# Side-chain replacements in an antibody against a cold shock domain protein

The starting design was an antibody Fv, with heavy (HC) and light (LC) chains, set against a bacterial cold shock domain-containing protein. All structures and binding effects described here were computed, not measured.

Target: MPHPGRERGLVKWFDRRKHYGFIVRAGKPEIYVHRSAIQGQRLPRPGDLVEFSVEESARGPAAVEVSLIATGAEAAA

Starting design: VH: QVQLQQWGAGLLKPSETLSLTCGVYGESFRDQFWSWVRQPPGKRLEWIGEIFDEGDTNYHPSLKSRVTISLDMSKNQFSLNLTSVTAADTAVYFCARDILYDSPKDAPWGQGTLVTVSS VL: DIQMTQSPSFVSASVGDRVTITCRASQGIDRALAWYQQKPGKAPKLVIYAASKLQSGVPSRFSGSGSGTEFTLTISSLQPEDFATYYCQHHFDTGSFGQGTKLEIK

The predicted pose of the binder on its target:
């Protein structure tokens, strides 16, 4: 259950060289995430369940304050 | 606590290759970016480039043709090679952990190594 | 390449003064900006990360603001230990630094 003003989604991909990726949201367009918005000490991997807020950026809507809820393995179980 | 220690030759002649190594102590190398930064005497900090623990690199465009950053996962070390040095490459060179996450984590720097390129 | 422009390059100020330093990016970098303090002969120390977040162990008189292309570092009441050179750095795609702002005692 996300906190008020937060959304949840699954990491689609994250490119470590380009420093960004995308999160799939139910019923909404994919949302951009930059590594500088990642909370914690683990870069996102495909299938991770994350929680985030949405802000406007120079490149459109972006996920910010992105926190890991469950890794892909944990979520699949 | 993460600590960075660096070493390498500090005096070079023009056209030689600068080679420095940075050892990472106290924490895992994983999921972090590691950088080299230099500072010519009395001048600004200049970012050289960075490396991720799986070997991906980014370099400042002005140095890309001469710089190589590499890592040795078994020793928890990363290194800087800068080819064809000139007097303009005289600087204090630092290794550091990048602050790329939105998270309060230590941002350690190495002690610095003065590299002087003689004329 | 994203260029960072700091202003002013030099500040002469007294203990107790409020000091504001600005940093401008040549293109949008969201909140991927850090501020560092560097004293002579030493490595830089992180003061602010993610544009506005205070690093652990840094006094609350330091604050940062901004997003996109314009950013500020503010010291609300200058202390003797705050005299140093301050740098902004983006980490959006590379890690370029501003030219620095030297803060000296008046």
């Amino acid at each position: 259950m996300p906190h008020p003003g937060r959304e949840r989604g699954l990491v689609k991909w994250f490119d470590r060289r380009k420093h960004y990726g995308f999160i799939v949201r139910a019923g909404k367009p994919e949302i951009y995430v930059h590594r500088s918005a990642i909370q914690g000490q683990r870069l996102p991997r495909p299938g991770d369940l994350v929680e985030f807020s949405v802000e406007e950026s120079a490149r459109g809507p972006a996920a910010v304050e992105v926190s890991l809820i469950a890794t892909g393995a944990e979520a699949a179980a | 606590q993460v600590q960075l220690q660096q070493w390498g030759a500090g005096l070079l002649k023009p056209s030689e290759t600068l080679s420095l190594t940075c050892g990472v102590y106290g924490e895992s190398f994983r999921d972090q970016f590691w950088s080299w930064v230099r500072q010519p005497p009395g001048k600004r900090l200049e970012w050289i480039g960075e490396i991720f623990d799986e070997g991906d690199t980014n370099y400042h465009p002005s140095l890309k043709s001469r710089v190589t950053i590499s890592l040795d996962m078994s020793k928890n070390q990363f290194s800087l090679n800068l080819t064809s040095v000139t007097a303009a490459d005289t600087a204090v060179y630092f290794c550091a952990r990048d602050i790329l996450y939105d998270s309060p984590k230590d941002a350690p720097w190495g002690q610095g190594t003065l590299v002087t390129v003689s004329s | 390449d994203i260029q960072m422009t700091q202003s002013p390059s030099f500040v002469s100020a007294s203990v107790g003064d409020r000091v504001t330093i600005t940093c401008r990016a040549s293109q949008g970098i969201d909140r991927a900006l850090a501020w560092y303090q560097q004293k002579p002969g030493k490595a830089p120390k992180l003061v602010i990360y993610a544009a506005s977040k205070l690093q652990s162990g840094v006094p609350s008189r330091f604050s940062g603001s901004g997003s996109g292309t314009e950013f500020t570092l503010t010291i609300s009441s200058l202390q003797p230990e705050d005299f140093a050179t301050y740098y902004c750095q983006h980490h959006f795609d590379t890690g370029s630094f501003g030219q620095g702002t030297k803060l000296e005692i008046k």

Numbering runs sequentially along each chain, and binder residues always carry HC or LC. The HC loops lay across target R16, H19, R35 and the stretch from I38 to R45, while the LC reached target H19, H34, E55 and R59. Each variant was compared with the template, the best design up to that point.

## HC F33N and LC F92L

HC F33N with LC F92L was predicted to be highly detrimental to binding. HC F33, in CDR-H1, had rested against target H19 and L43. LC F92, in CDR-L3, had covered target H34 and R59. With both rings gone, no reliable pose emerged.

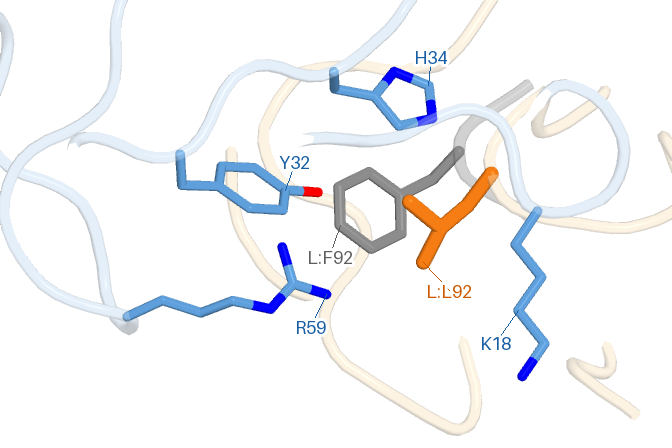
LC F92L near target Y32, H34 and R59, with the old side chain gray, the new one orange and target residues blue. Each close-up shows one of several predicted models, with close polar atoms joined by dashes; a bond that most other predictions lack is treated as absent in the text.

## HC F33L and LC F92R

The prediction flagged HC F33L with LC F92R as probably far looser than the template. Again the pose was uncertain. Leucine lacks a flat face, and arginine would bring positive charge toward target R59, so either could have contributed.

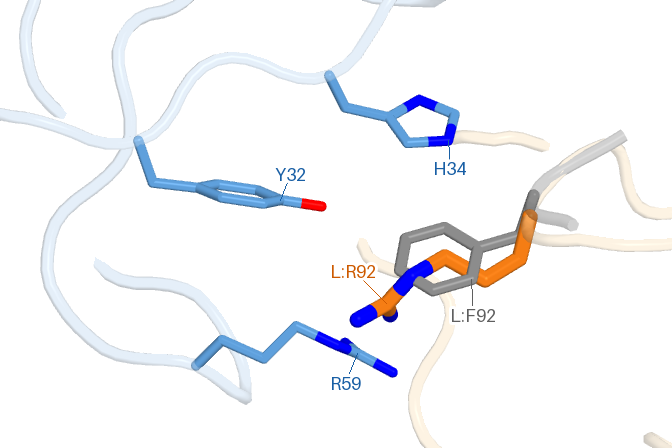
LC F92R, overlaid on the template's pose, near target Y32, H34 and R59.

## HC R30I and HC E54Y

For HC R30I with HC E54Y, the computed outcome was strongly negative, with no dependable pose. Isoleucine removed a like charge near target R45, but tyrosine gave up a CDR-H2 salt bridge to target R16, plausibly the costlier change.

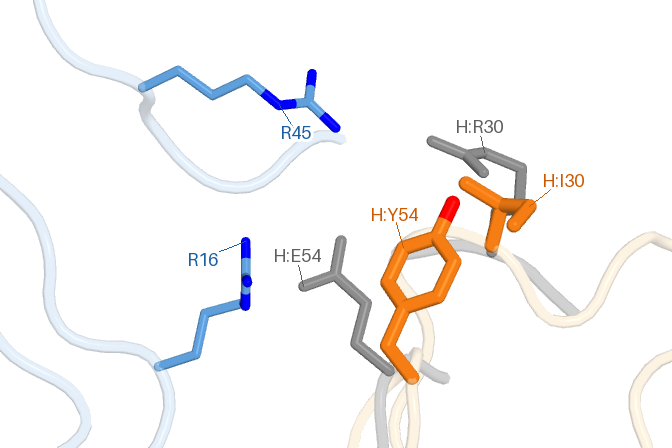
HC R30I and HC E54Y, overlaid on the template's pose, near target R16 and R45.

## HC F33Y, HC D56N, HC S103A and LC K53F

Together, HC F33Y, HC D56N, HC S103A and LC K53F were expected to weaken binding severely. They added a hydroxyl to the ring beside target L43, removed the one bonding to target Q41, and neutralized two peripheral charges. Without a trustworthy pose, the cause remained unclear.

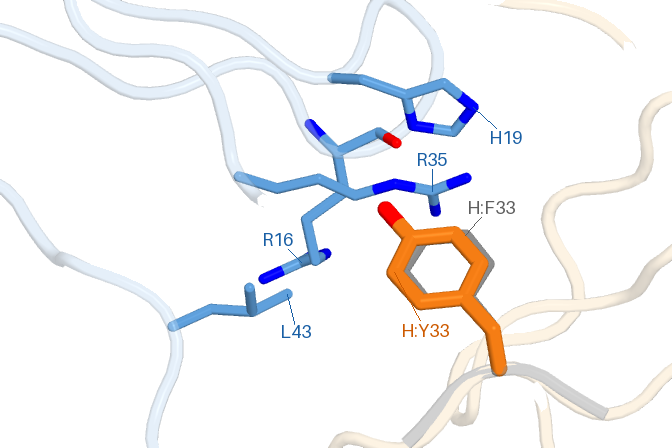
HC F33Y, overlaid on the template's pose, near target R16, H19, R35 and L43.

## HC F52L, HC N58D, HC Y101R and HC S103L

HC F52L, HC N58D, HC Y101R and HC S103L were jointly predicted to bind more loosely than the template. HC L52 kept target R16 but lost L43, while HC D58 preserved the hydrogen bond to target H19. In CDR-H3, HC R101 bonded to the target Q41 backbone but lost I38, and HC L103 traded a hydrogen bond with target Q41 for packing. Extra positive charge may have suited this basic surface poorly.

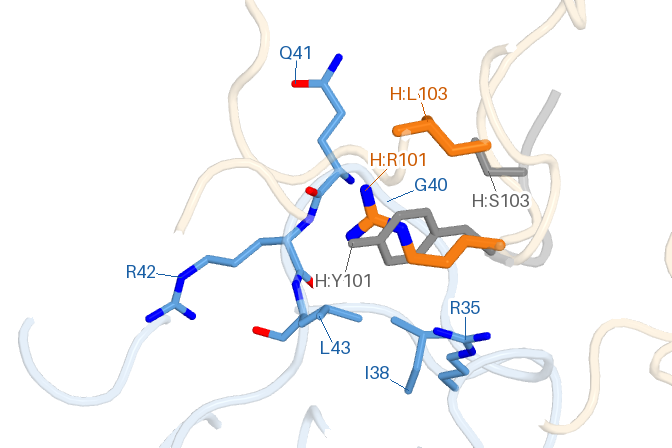
HC Y101R and HC S103L near target I38, Q41 and L43.

## HC E50I and HC Y101E

The computed effect of HC E50I with HC Y101E was sharply negative, and the complex could not be placed reliably. Isoleucine could supply neither the hydrogen bond to target H19 nor the salt bridge to R35. Glutamate replaced a ring that had lain against target I38, Q41 and L43.

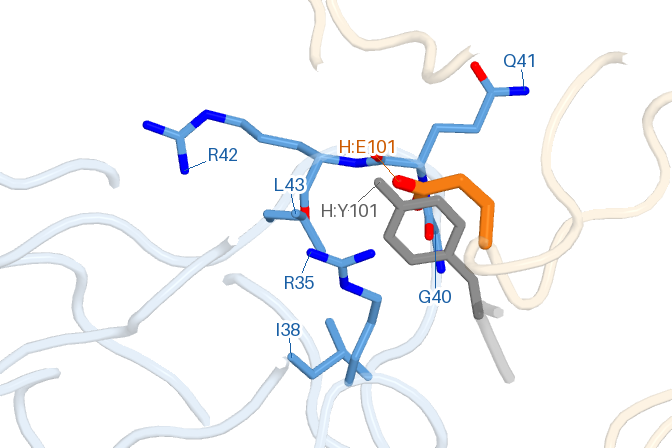
HC Y101E near target I38, Q41 and L43.

## HC W34F, HC I99F, HC L100P and LC G28L

HC W34F, HC I99F, HC L100P and LC G28L together were predicted to benefit binding, and became the template. LC L28, in CDR-L1, kept glycine's backbone hydrogen bond to target R59 and added packing against A58 and R59, a plausible gain.

HC F34 stayed off the target, HC F99 grazed target R35, and HC P100 gave up leucine's contacts with target R35 and S36. The salt bridge to target R35 passed from HC E50 to HC D98. No replacement could be credited alone.

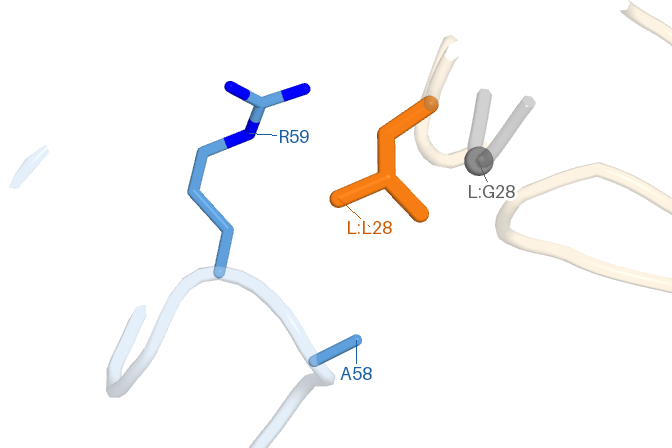
LC G28L beside target A58 and R59.

## LC R31H and LC A50L

LC R31H with LC A50L came out as probably indistinguishable from the template in predicted binding, and was not kept. Histidine exchanged a salt bridge to target E55 for packing, while leucine filled in against target S36. These effects may have cancelled.

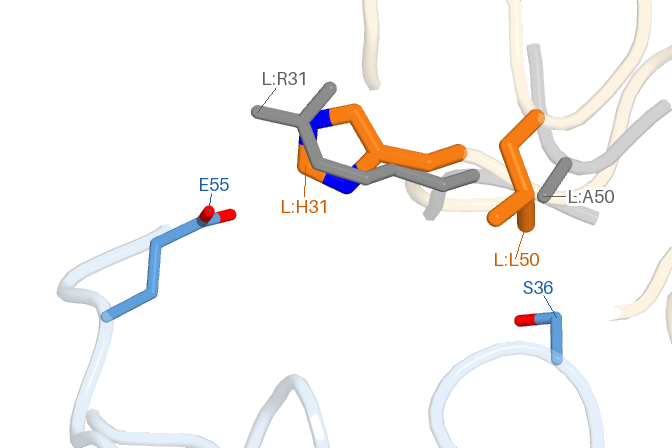
LC R31H and LC A50L near target E55 and S36.

## HC D98W and LC L28Y

For HC D98W with LC L28Y, computed binding fell steeply, leaving no credible pose. Tryptophan removed the salt bridge to target R35, and tyrosine enlarged the side chain against target A58 and R59. Crowding at either site was possible.

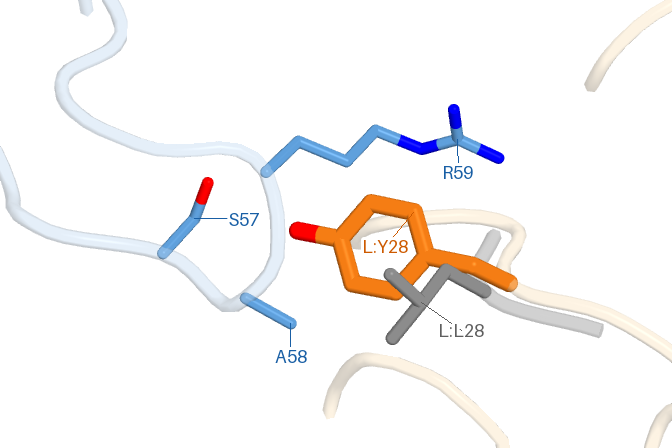
LC L28Y near target S57, A58 and R59.

## HC F52N and HC Y101F

HC F52N with HC Y101F was expected to favor binding, and was carried forward. Asparagine largely withdrew from target R16 and R17, against which HC E54 and HC D56 now packed, respectively. Phenylalanine lost tyrosine's hydrogen bond and packing with target R35, and the HC D98 salt bridge also disappeared. The contacts did not readily explain the gain.

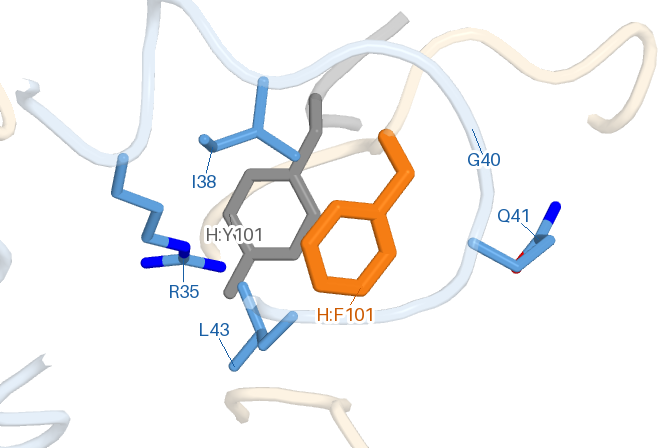
HC Y101F near target R35, G40 and Q41.

## HC D98T and HC P104D

The prediction marked HC D98T with HC P104D as probably tighter, making it the template. Neither CDR-H3 position touched the target appreciably, before or after. However, HC E50 regained target R35, HC F99 reached target L43 and HC P100 met target Q41, although HC F33 left target H19. The benefit may have been indirect, through loop shape.

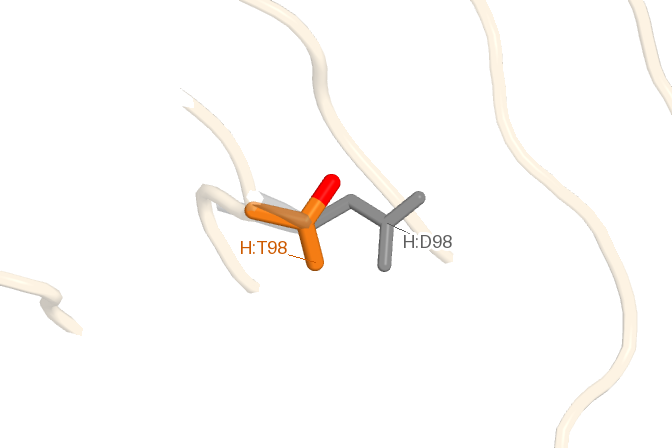
HC D98T, with no target residue close enough to draw.

## LC K53R and LC D93G

LC K53R with LC D93G gave a strongly negative computed outcome. In CDR-L2, arginine failed to keep lysine's salt bridge to target E65, despite having the same charge. Glycine, like the aspartate, only skimmed the target around H19, but may have loosened CDR-L3. The newly gained contacts of HC E50, HC F99 and HC P100 were lost too.

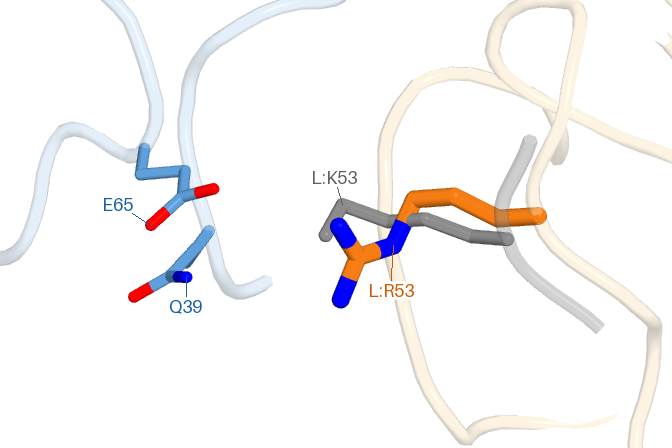
LC K53R near target Q39 and E65.

## HC F99S and LC D30S

HC F99S with LC D30S was predicted to be very damaging to binding. One serine abandoned the ring's packing against target R35 and L43; the other gave up a salt bridge to target R59. Both were presumably too small, and the second lacked the charge. HC E50 also lost target R35.

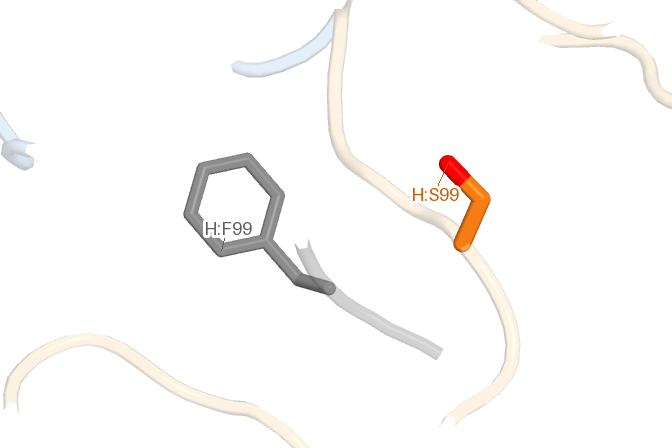
HC F99S, with the old binder overlaid on the new pose and no target residue close enough to draw.

## HC E50Y and LC L28E

HC E50Y with LC L28E was flagged in the prediction as probably much looser. Tyrosine still bonded to target H19 and packed against it, but could not form a salt bridge with R35. Glutamate kept target A58 and the backbone bond to R59, yet lost the packing on R59. Both replacements at HC E50 had accompanied large predicted losses, suggesting that its charge mattered.

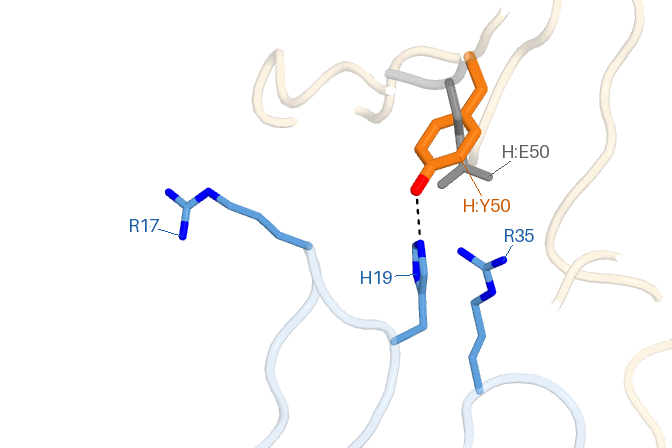
HC E50Y near target R17, H19 and R35.

## HC D31H and HC N52Y

For HC D31H with HC N52Y, the computed outcome was negative. Histidine lay against target R42 but surrendered salt bridges to R16 and R45. Tyrosine packed against target R16 and L43, while HC F33 and HC D53 lost their hold on target R16. New salt bridges from HC E54 and HC D56 apparently did not compensate.

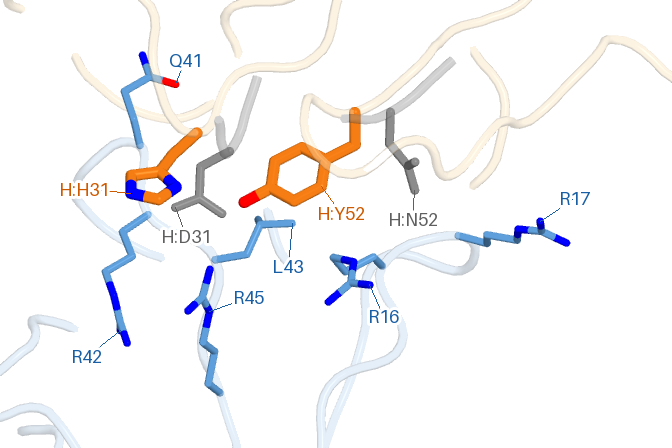
HC D31H and HC N52Y near target R16, R42, L43 and R45.

## LC D30E and LC D93N

LC D30E with LC D93N was predicted to be neutral for binding, so the template stood. Glutamate retained the salt bridge to target R59 and added contact with Y32, while LC L28 and LC F92 lost some packing. Asparagine brushed target H19 as aspartate had, suggesting that this charge was dispensable.

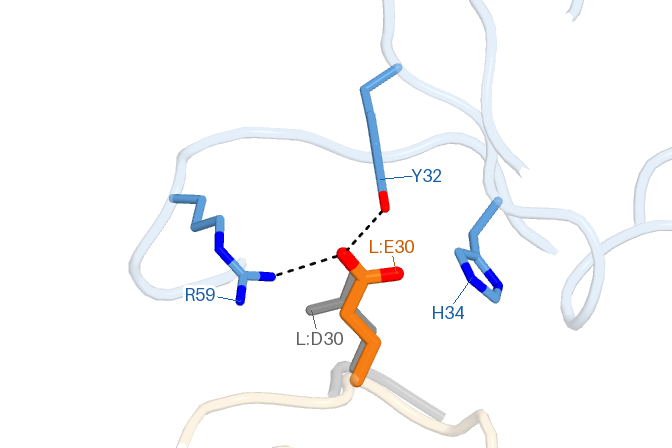
LC D30E near target Y32, H34 and R59.

## HC N52D and LC F92D

HC N52D with LC F92D was probably far looser than the template, according to the prediction. HC D52 gained a salt bridge to target R16. LC D92 kept a backbone bond to target H19 but lost the one to H34, along with all packing on H34 and R59. Losing the ring plausibly outweighed the new charge pair.

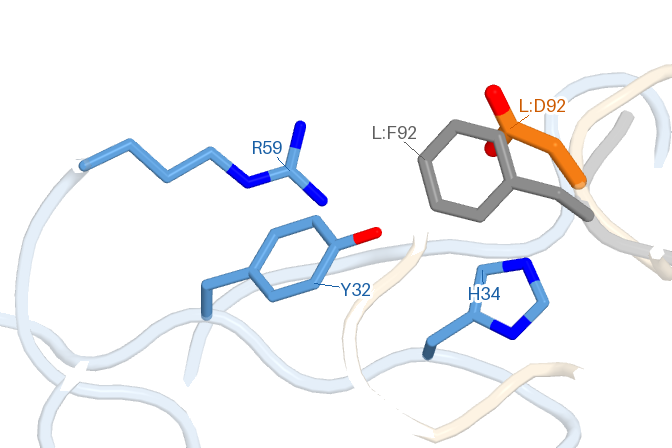
LC F92D near target Y32, H34 and R59.

## What the target wants from a binder

The best design carried HC W34F, HC F52N, HC D98T, HC I99F, HC L100P, HC Y101F, HC P104D and LC G28L. It was predicted to bind far better than the start, with a confidently modelled interface.

Final design: VH: QVQLQQWGAGLLKPSETLSLTCGVYGESFRDQFFSWVRQPPGKRLEWIGEINDEGDTNYHPSLKSRVTISLDMSKNQFSLNLTSVTAADTAVYFCARTFPFDSDKDAPWGQGTLVTVSS VL: DIQMTQSPSFVSASVGDRVTITCRASQLIDRALAWYQQKPGKAPKLVIYAASKLQSGVPSRFSGSGSGTEFTLTISSLQPEDFATYYCQHHFDTGSFGQGTKLEIK

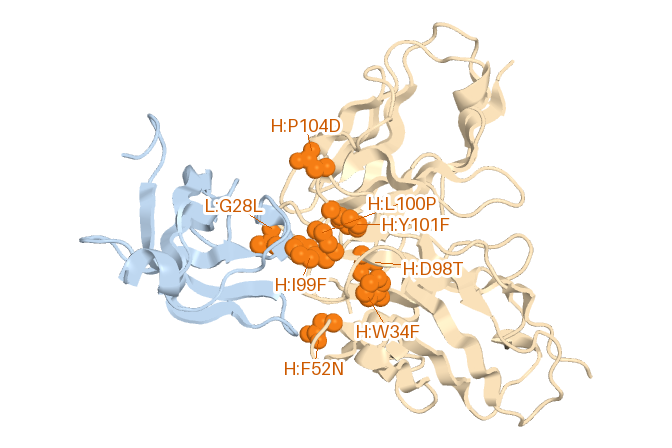
The final complex, with the target pale blue, the binder pale orange and side chains that differ from the start as orange spheres.

Because replacements came in groups, each positional preference is an inference. The predictions favored acids facing the target's arginines: HC D31 at R16 and R45, HC D53 and HC E54 at R16, HC E50 at R35, and either acid at LC 30 for R59. Lysine at LC 53 suited target E65.

They also favored phenylalanine at HC 33 and HC 99, both against target L43, and at LC 92, against target H34 and R59. Leucine suited LC 28, beside target A58 and R59, and small neutral side chains suited HC 52 and HC 98.

The predictions argued against replacing those three rings, removing the acids that form these salt bridges, charging HC 101 or putting great bulk at HC 98. Even on this arginine-rich target, an added acid did not appear to make up for lost aromatic packing.